# Side-chain swaps in an antibody Fv against a ribonuclease P protein

The starting design was an antibody Fv whose heavy and light chains sat across a strand, a loop and a neighbouring helical surface of the ribonuclease P protein component from Rhizobiaceae. All structures and binding effects described here were computed rather than measured.

Target sequence: MSEEDNKKPVGRLKSRSQFLVVRNGERRKGPLFLLEVLNRNDVTLIPRIGFTVTKKQGDAVRRNRIRRRLKEAVRLSAKKILKPGHDYVIIAKRDVLFASFEDLCTHFIERVN

Starting design: VH: EVQLVESGGGLVQPDGSLRLSCAVSGYSSKTYLDINWIRQTPGKGLEWVASVGSYGSTDYNPSVKGRITISRDGSKNTFYLQMNSLRAEDTAVYYCAKSAIKNGIEFLDVWGQGTLVTVSS VL: DIQLTQSPSSLSASVGDRVTITCRASKSVGNNGSNFLNWYQQKPGRAPKLLIYAASTLQSGVPSRFSGSGSGTDFTLTISSLQPEDFATYYCQQSLFDEYTFGQGTKVEIK

Co-folded model of the target and the binder:
């Protein structure tokens, strides 16, 4: 059941320049990823989220699977917990492949809050 | 509370092999444990060797990659450091240490007492 | 590659002295209030023990005479009034990057 109208939409970070700006924000380590958080200081802006999986985490197939698992976990919970006016970047670790999906969602929520 | 005990150190010939163990006790849940091996040579500082993450991923210091393997025996809460092709510079006290994360910051909160590895010349 | 350089490498001090140790990182290990710089104490023949995490937060059970400060690349450990049990080697350590890195250590000795 989707409640899209009851929650603010969530945008995506896609350009290199957007990611570079967020790198100057707060960093929060978790077991499965590092989270970067940037307050843009304007609560009228929708929150945005981006994903980075470096080459050291595996080959292209593994990195794409990491991205897919993270995107799904975020899709289920991001509208509830991401703050307006904030940009987020998940810098993923290989353990994203091995954690249960429930654990992945739990760790994402814990790091945002 | 959480305790780590290393074992398996000793005297070994150059190019030999040795397996170190880190036994973990005193935790109340089968939640994840991130374990690190840190070594210290006499008169030198501390050097990170390898890590195994909560869900089984491993990372290694480039200086030891290819010669050292970290692993976990989940059924016994024991972690291993397999060391092959040992060299004189591998002579050190080897510690296992547990990672913790609080407020998004990672640190090594519990350390074992260490086990000495001596590679004879 | 990230290097942590501690200063001084060693020092001699008397009980009651104020001791300051610095740690400089070759690249930033924190920003905007997030500092991935930790301090450990090691007494001879013992394992290291965590003193301070996140640059300035005391670990449980650590005496308040220990304090930490700094951000980015420059960090300081201070012992406000040195006690006999504080003679040890102190290490800084960064935990932002995948490869944990330790400073070379600072030995604090009895004068």
């Amino acid at each position: 059941m989707s409640e899209e109208d009851n929650k603010k939409p969530v945008g995506r970070l896609k350009s290199r320049s957007q990611f570079l700006v967020v790198r100057n924000g707060e960093r929060r380590k978790g077991p499965l990823f590092l989270l970067e958080v940037l307050n843009r200081n304007d609560v009228t802006l929708i929150p945005r989220i981006g994903f980075t999986v470096t080459k050291k985490q595996g080959d292209a197939v593994r990195r794409n699977r990491i991205r897919r698992r993270l995107k799904e976990a975020v899709r289920l919970s991001a509208k509830k917990i991401l703050k307006p006016g904030h940009d987020y970047v998940i810098i993923a670790k290989r353990d994203v492949l091995f954690a249960s999906f429930e654990d992945l969602c739990t760790h994402f929520i814990e790091r945002v809050n | 509370e959480v305790q780590l005990v290393e074992s398996g150190g000793g005297l070994v010939q150059p190019d030999g092999s040795l397996r170190l163990s880190c036994a973990v006790s005193g935790y109340s849940s089968k939640t994840y444990l991130d374990i690190n091996w840190i070594r210290q040579t006499p008169g030198k500082g501390l050097e990170w060797v390898a890590s195994v993450g909560s869900y089984g991923s491993t990372d290694y210091n480039p200086s030891v990659k290819g010669r050292i393997t970290i692993s976990r025996d989940g059924s016994k809460n024991t972690f291993y450091l397999q060391m092959n092709s040992l060299r004189a510079e591998d002579t050190a006290v080897y510690y296992c240490a547990k990672s913790a994360i609080k407020n998004g910051i990672e640190f090594l909160d519990v350390w074992g007492q260490g086990t000495l590895v001596t590679v004879s010349s | 590659d990230i290097q942590l350089t501690q200063s001084p490498s060693s020092l001699s001090a008397s009980v009651g002295d104020r001791v300051t140790i610095t740690c400089r990182a070759s690249k930033s290990v924190g920003n905007n209030g997030s500092n991935f710089l930790n301090w450990y104490q090691q007494k001879p023949g013992r394992a290291p023990k965590l003193l301070i995490y996140a640059a300035s937060t005391l670990q449980s059970g650590v005496p308040s005479r220990f304090s930490g400060s700094g951000s980015g690349t420059d960090f300081t450990l201070t012992i406000s009034s040195l006690q006999p049990e504080d003679f040890a080697t102190y290490y800084c350590q960064q935990s932002l990057f995948d490869e944990y890195t330790f400073g070379q250590g600072t030995k604090v000795e009895i004068k």

Residues are numbered sequentially along each chain, not by an antibody scheme. In CDR-H2, heavy Y55 and S57 lay against the target's helical face around D95 and F98, while heavy Y32 of CDR-H1 touched target P31. CDR-H3 covered the target's K29–P31 loop, with heavy G104 hydrogen-bonded to K29 backbone to backbone. CDR-L1 and CDR-L3 met target R27 and K29, and light D98 formed a salt bridge with target K56.

## Light F36M

Light F36, in CDR-L1, rested against target R27 and K29. With methionine there, predicted binding was about unchanged relative to the running best, still the starting design, so the swap was not kept. Methionine touched the same residues, suggesting that their long aliphatic stems could accept a flexible hydrophobic partner as readily as a ring.

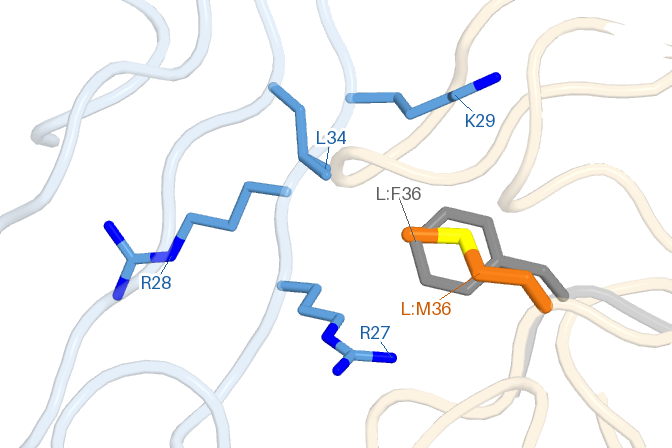
Light F36M beside target R27, R28, K29 and L34, with the old side chain gray, the new one orange and target residues blue. Throughout, dashed lines are the polar contacts of just the one model drawn; the text goes by what most predictions agree on, which may be fewer bonds.

## Light G33R

Light G33, also in CDR-L1, made no lasting contact with the target. The candidate bearing G33R was predicted to engage the target more tightly and became the running best. Arginine reached target G25 and E26, although heavy Y55 lost its backbone hydrogen bond to target D95. The likely benefit was a long, positive side chain extending the interface toward an acidic residue.

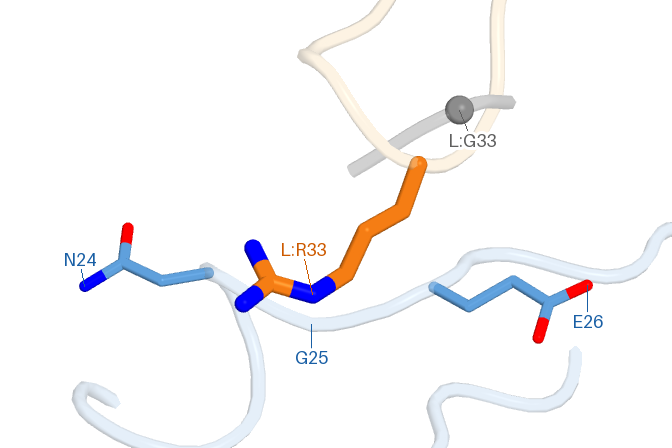
Light G33R with target N24, G25 and E26.

## Heavy I101V

Heavy I101, in CDR-H3, lay across target K29, G30 and P31. Shortening it to valine hurt predicted binding, and isoleucine stayed. Valine only grazed K29. Glycine and proline offer a shallow surface with little to reach back toward the binder, so the missing carbon probably left a gap.

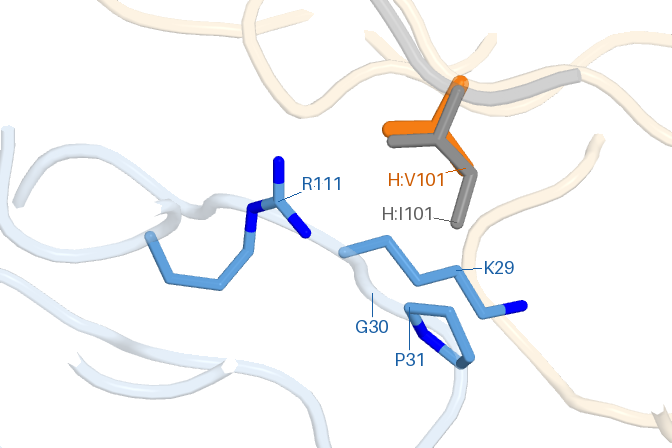
Heavy I101V with target K29, G30, P31 and R111.

## Light S34Q

Light S34, in CDR-L1, hydrogen-bonded to the backbone of target R27. Glutamine weakened modelled binding relative to the running best and was dropped. It kept that bond and added packing against R27, and the heavy chain gained contacts too. However, light R33 came away from target G25 and E26, and light N31 lost a bond to the backbone of target N24. The longer side chain may have displaced its neighbours.

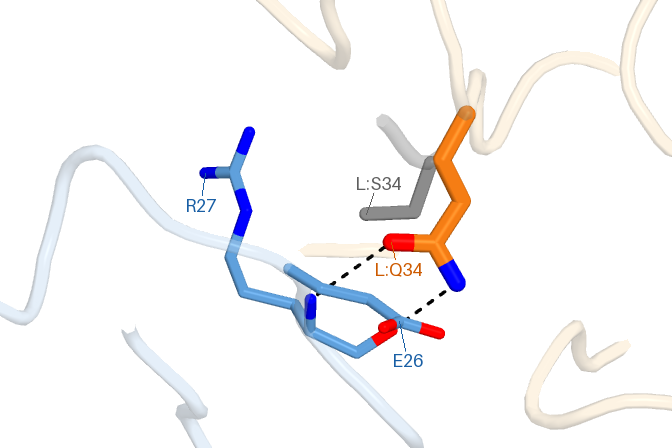
Light S34Q with target E26 and R27.

## Heavy Y55W

Heavy Y55 nestled among target L32, D95, F98, A99 and D103 and hydrogen-bonded to D103 and H107. The tryptophan candidate was expected to bind less tightly than the running best and was set aside. The indole additionally reached target P31, and the backbone bond to D95 returned, but the H107 bond disappeared and heavy D34 ended up near the like-charged D95. Those polar costs, or a poorer fit, may have outweighed the extra surface.

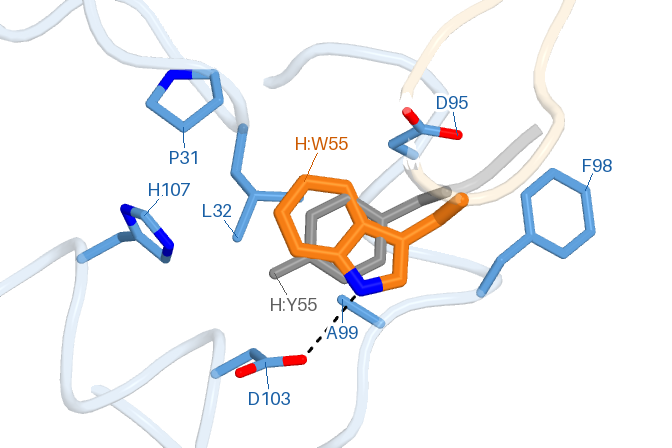
Heavy Y55W with target P31, L32, D95, F98, A99, D103 and H107.

## Heavy I101F

Heavy I101, still covering target K29, G30 and P31, was next replaced by phenylalanine. This helped predicted binding and was carried forward alongside light G33R. The ring covered the same residues, but the pose shifted. Heavy Y32 gained a hydrogen bond to target D103, and the backbones of heavy S54 and Y55 bonded to target D95, while Y55 let go of D103 and H107. A broad ring plausibly suited the glycine–proline surface, though its contribution could not be separated from the repositioning.

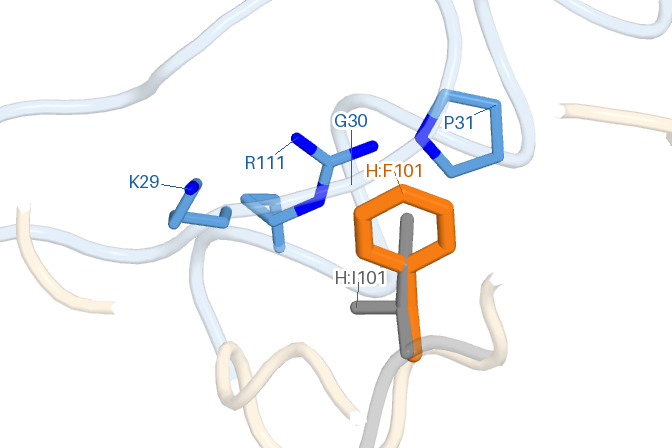
Heavy I101F with target K29, G30, P31 and R111.

## Heavy E106D

Heavy E106, in CDR-H3, lay along target K29 and formed a salt bridge with it. Aspartate weakened predicted binding relative to the running best, so glutamate remained. Both interactions survived, and light D98 regained its bridge to target K56, so the contacts did not explain the loss. Perhaps the shorter acid met the lysine at a less comfortable angle.

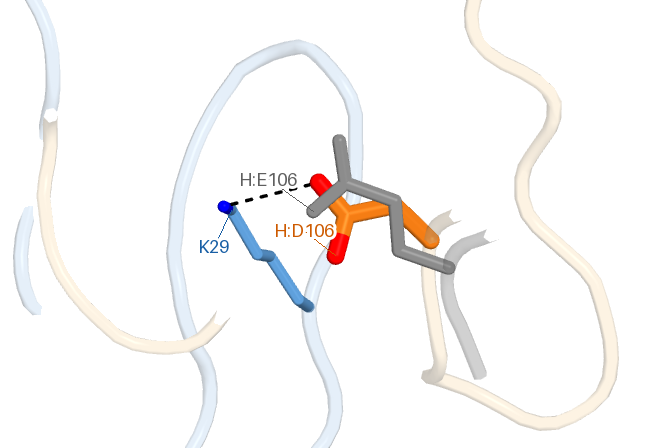
Heavy E106D with target K29.

## Heavy S54N

Heavy S54, in CDR-H2, hydrogen-bonded through its backbone to target D95. The candidate with asparagine was modelled as binding more tightly and became the running best. Its own contact was the same, but heavy G56 added a backbone bond to D95 and heavy S57 settled against target R94. Asparagine often stabilizes turns, and here it may have shaped the loop around the aspartate.

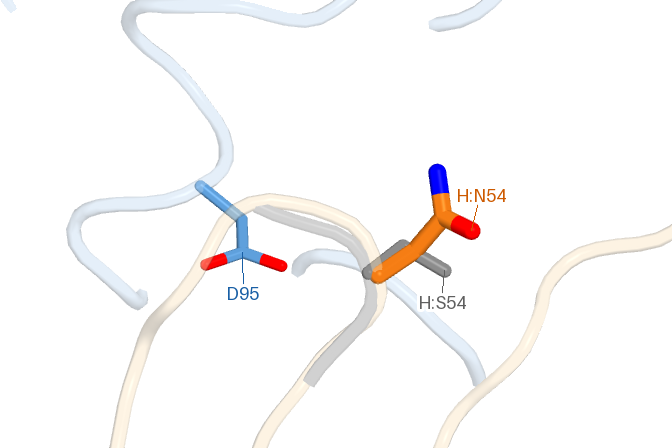
Heavy S54N with target D95.

## Heavy G56Y

Heavy G56 supplied that newly formed backbone bond to target D95. Putting tyrosine there hurt computed binding, and the glycine was retained. The bond vanished and the tyrosine merely brushed target R94 and D95, while light R33 lost a salt bridge it had by then formed with target E26. The turn probably relied on glycine's small size or backbone freedom.

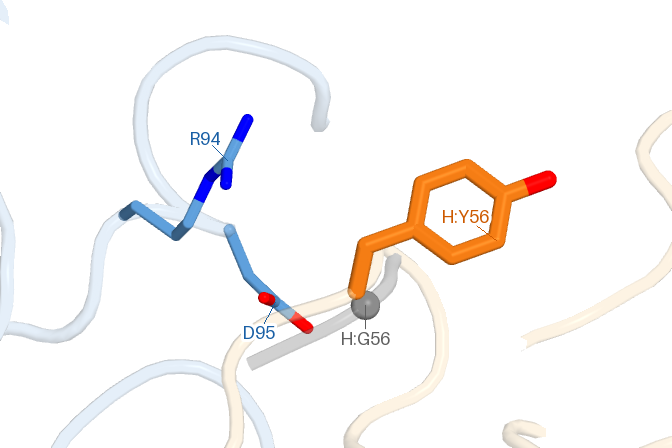
Heavy G56Y with target R94 and D95.

## Light L96Y

Light L96, in CDR-L3, leaned on target R27 and bonded to it through the main chain. Tyrosine left predicted binding essentially unchanged relative to the running best and was not adopted. It preserved both interactions, and light D98 picked up a salt bridge to R27. Either bulky, uncharged side chain seemed adequate against the arginine.

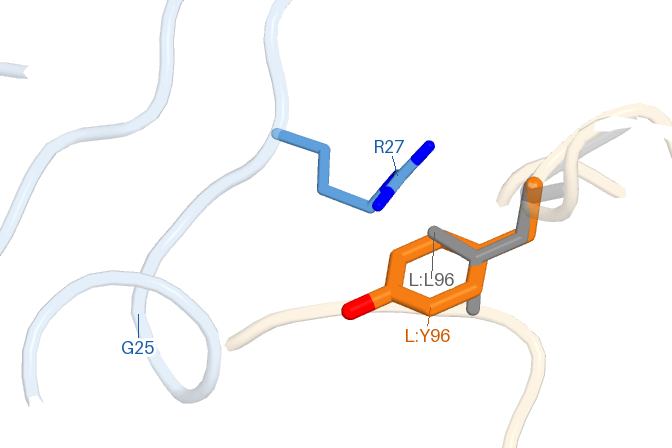
Light L96Y with target G25 and R27.

## Heavy F101T

Heavy F101 spanned target K29, G30 and P31. The threonine candidate was predicted to bind far less tightly than the running best and was discarded. Threonine hardly reached the loop, the pose shifted, and the bonds from heavy Y32 to target D103 and heavy G56 to target D95 were lost despite new contacts nearby. Together with valine, this suggested that the position needed substantial hydrophobic bulk.

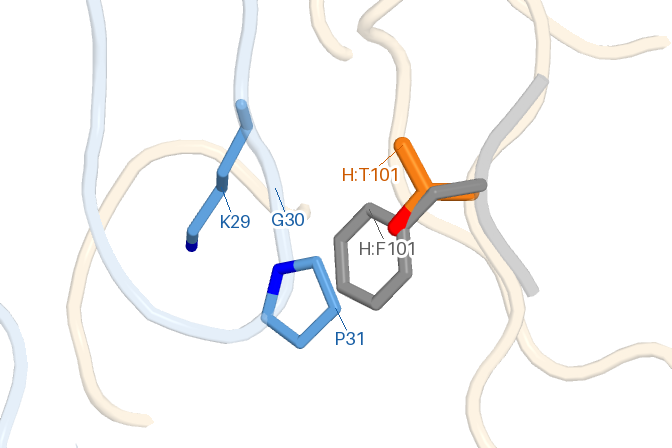
Heavy F101T with target K29, G30 and P31.

## Light F97I

Light F97, in CDR-L3, rested on target R27. Isoleucine neither helped nor hurt predicted binding appreciably, and phenylalanine stayed. The new side chain left R27 and only skimmed target K29, which implied that the ring's contact had contributed little.

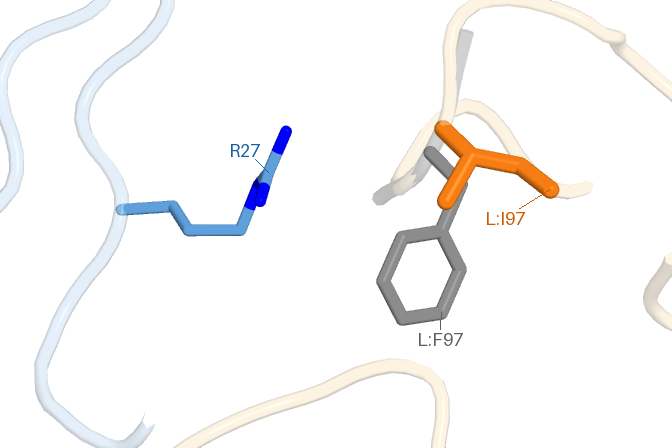
Light F97I with target R27.

## Light L96D

Light L96, with its packing and backbone bond to target R27, was then changed to aspartate. Modelled binding weakened relative to the running best, and leucine was kept. Aspartate formed no salt bridge with R27; the packing disappeared and the backbone bond moved to target K29. Heavy Y32 also left target P31, L32 and D103. Since tyrosine had been tolerated, bulk against the arginine appeared more useful here than an opposite charge.

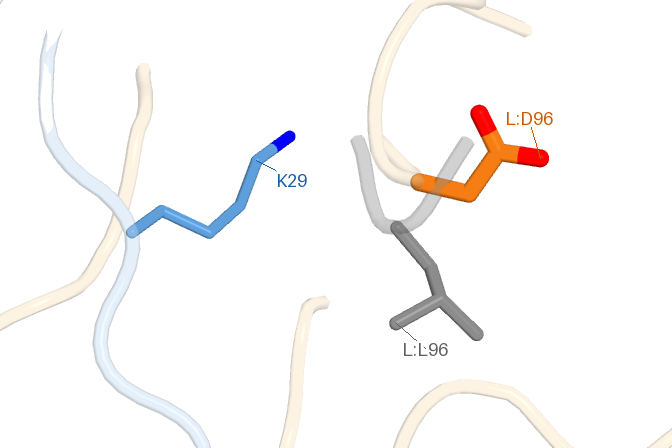
Light L96D with target K29, with the old binder laid onto the new pose.

## Heavy E106R

Heavy E106, the salt-bridge partner of target K29, was swapped for arginine. This candidate was expected to engage the target far less tightly than the running best and was dropped. No reliable pose emerged, so its contacts could not be read. Replacing an attraction with a repulsion at a closely surrounded lysine was the likely cause.

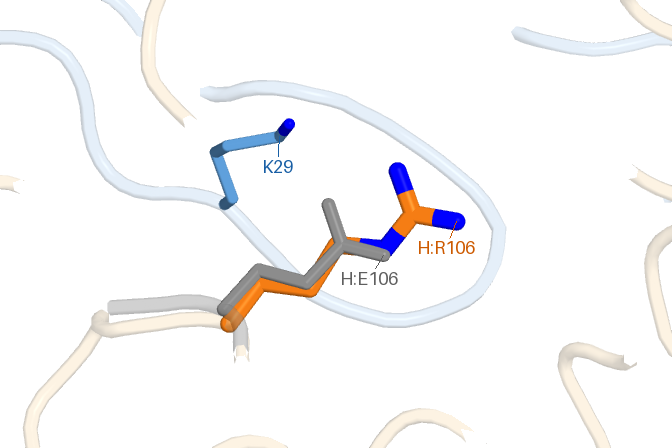
Heavy E106R with target K29, with the variant laid onto the earlier design's pose.

## Heavy N54D

Heavy N54 bonded to target D95 through its backbone. Aspartate, almost identical in shape, hurt predicted binding severely, so asparagine remained. The backbone bond persisted, but heavy Y32 lost target D103, light N31 lost target E26, and light R33 stopped packing against target R28. Serine and asparagine were both neutral, which pointed to repulsion between the new carboxylate and D95.

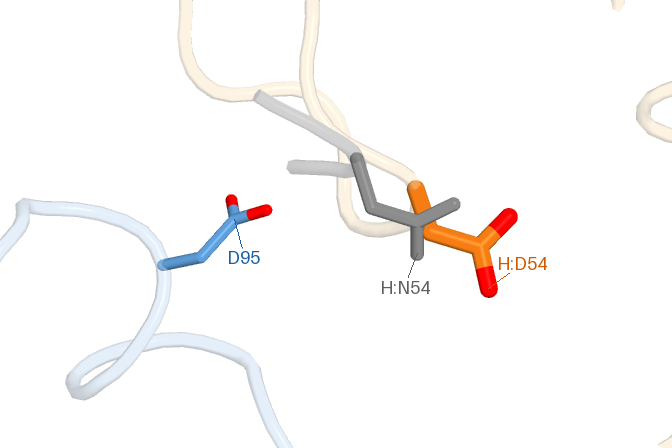
Heavy N54D with target D95.

## Light N31S

Light N31, in CDR-L1, sat against target E26. Serine weakened computed binding relative to the running best and was not kept. It made only glancing contact with target G25, and heavy Y32 exchanged its contacts with target L32 and D103 for a bond to H107. Serine was probably too short to hold this edge of the interface.

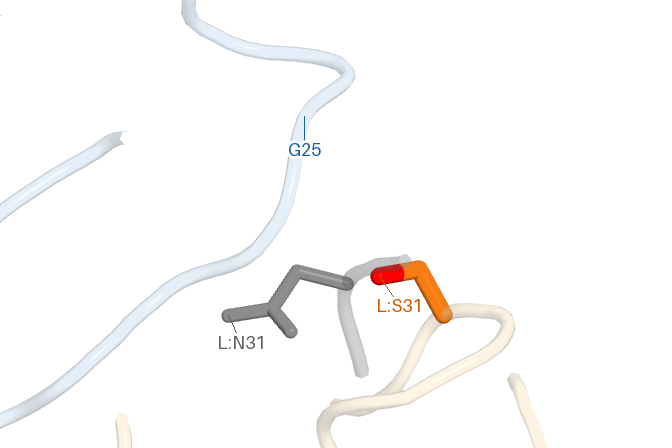
Light N31S with target G25, with the old binder laid onto the new pose.

## Light Y100K

Light Y100, in CDR-L3, made only marginal contact with target K29. The lysine candidate was predicted to bind about as tightly as the running best, which stayed in place. Lysine found no stable partner. Light F97 gained a backbone bond to K29, while heavy G56 lost its bond to target D95 and light R33 its bridge to target E26. The position seemed peripheral, and the other changes had little net effect.

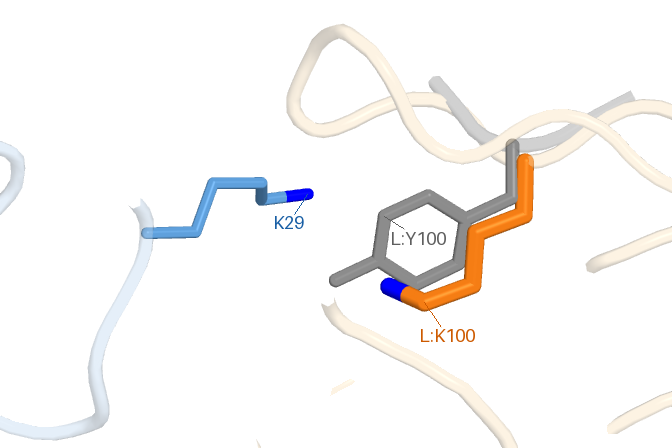
Light Y100K with target K29.

## The final design

The best design carried light G33R + heavy I101F + heavy S54N. It was predicted to bind far better than the start, with a confidently modelled interface.

Final sequence: VH: EVQLVESGGGLVQPDGSLRLSCAVSGYSSKTYLDINWIRQTPGKGLEWVASVGNYGSTDYNPSVKGRITISRDGSKNTFYLQMNSLRAEDTAVYYCAKSAFKNGIEFLDVWGQGTLVTVSS VL: DIQLTQSPSSLSASVGDRVTITCRASKSVGNNRSNFLNWYQQKPGRAPKLLIYAASTLQSGVPSRFSGSGSGTDFTLTISSLQPEDFATYYCQQSLFDEYTFGQGTKVEIK

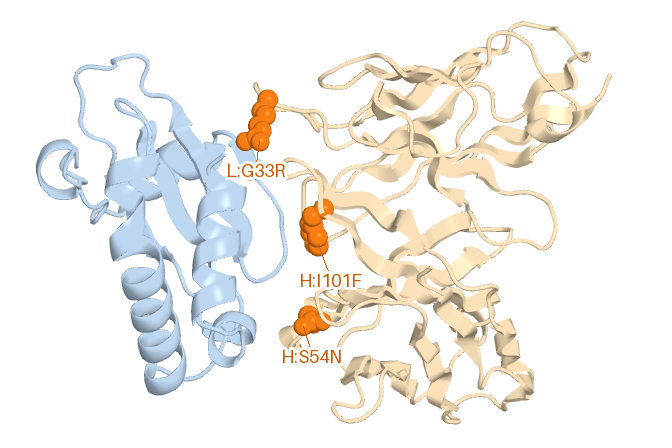
The whole final complex, with the target pale blue, the binder pale orange and side chains that differ from the start as orange spheres.

## What this target wants from a binder

The predictions favored a large hydrophobic side chain at heavy 101 over the target's K29–P31 loop, with phenylalanine ahead of isoleucine and both valine and threonine falling short. Target K29 was best matched by glutamate at heavy 106, supported by backbone bonds from heavy G104 and light S95. A shorter acid there was disfavored, and arginine strongly so.

Around target D95, the models preferred a neutral CDR-H2 turn offering backbone hydrogen bonds: asparagine at heavy 54, glycine at heavy 56, and tyrosine at heavy 55 against target L32, F98 and A99. The things to avoid were an acid at 54 and extra bulk at 55 or 56.

Along the target's E26–R28 strand, they favored arginine at light 33, which ended up salt-bridged to E26 despite lying near R28, flanked by asparagine at light 31 and a compact serine at light 34. Target R27 suited a bulky, uncharged partner at light 96, whereas light 36, 97 and 100 tolerated the swaps tried. Added contacts alone did not ensure tighter predicted binding; how each side chain fitted with the rest of the interface appeared to matter more.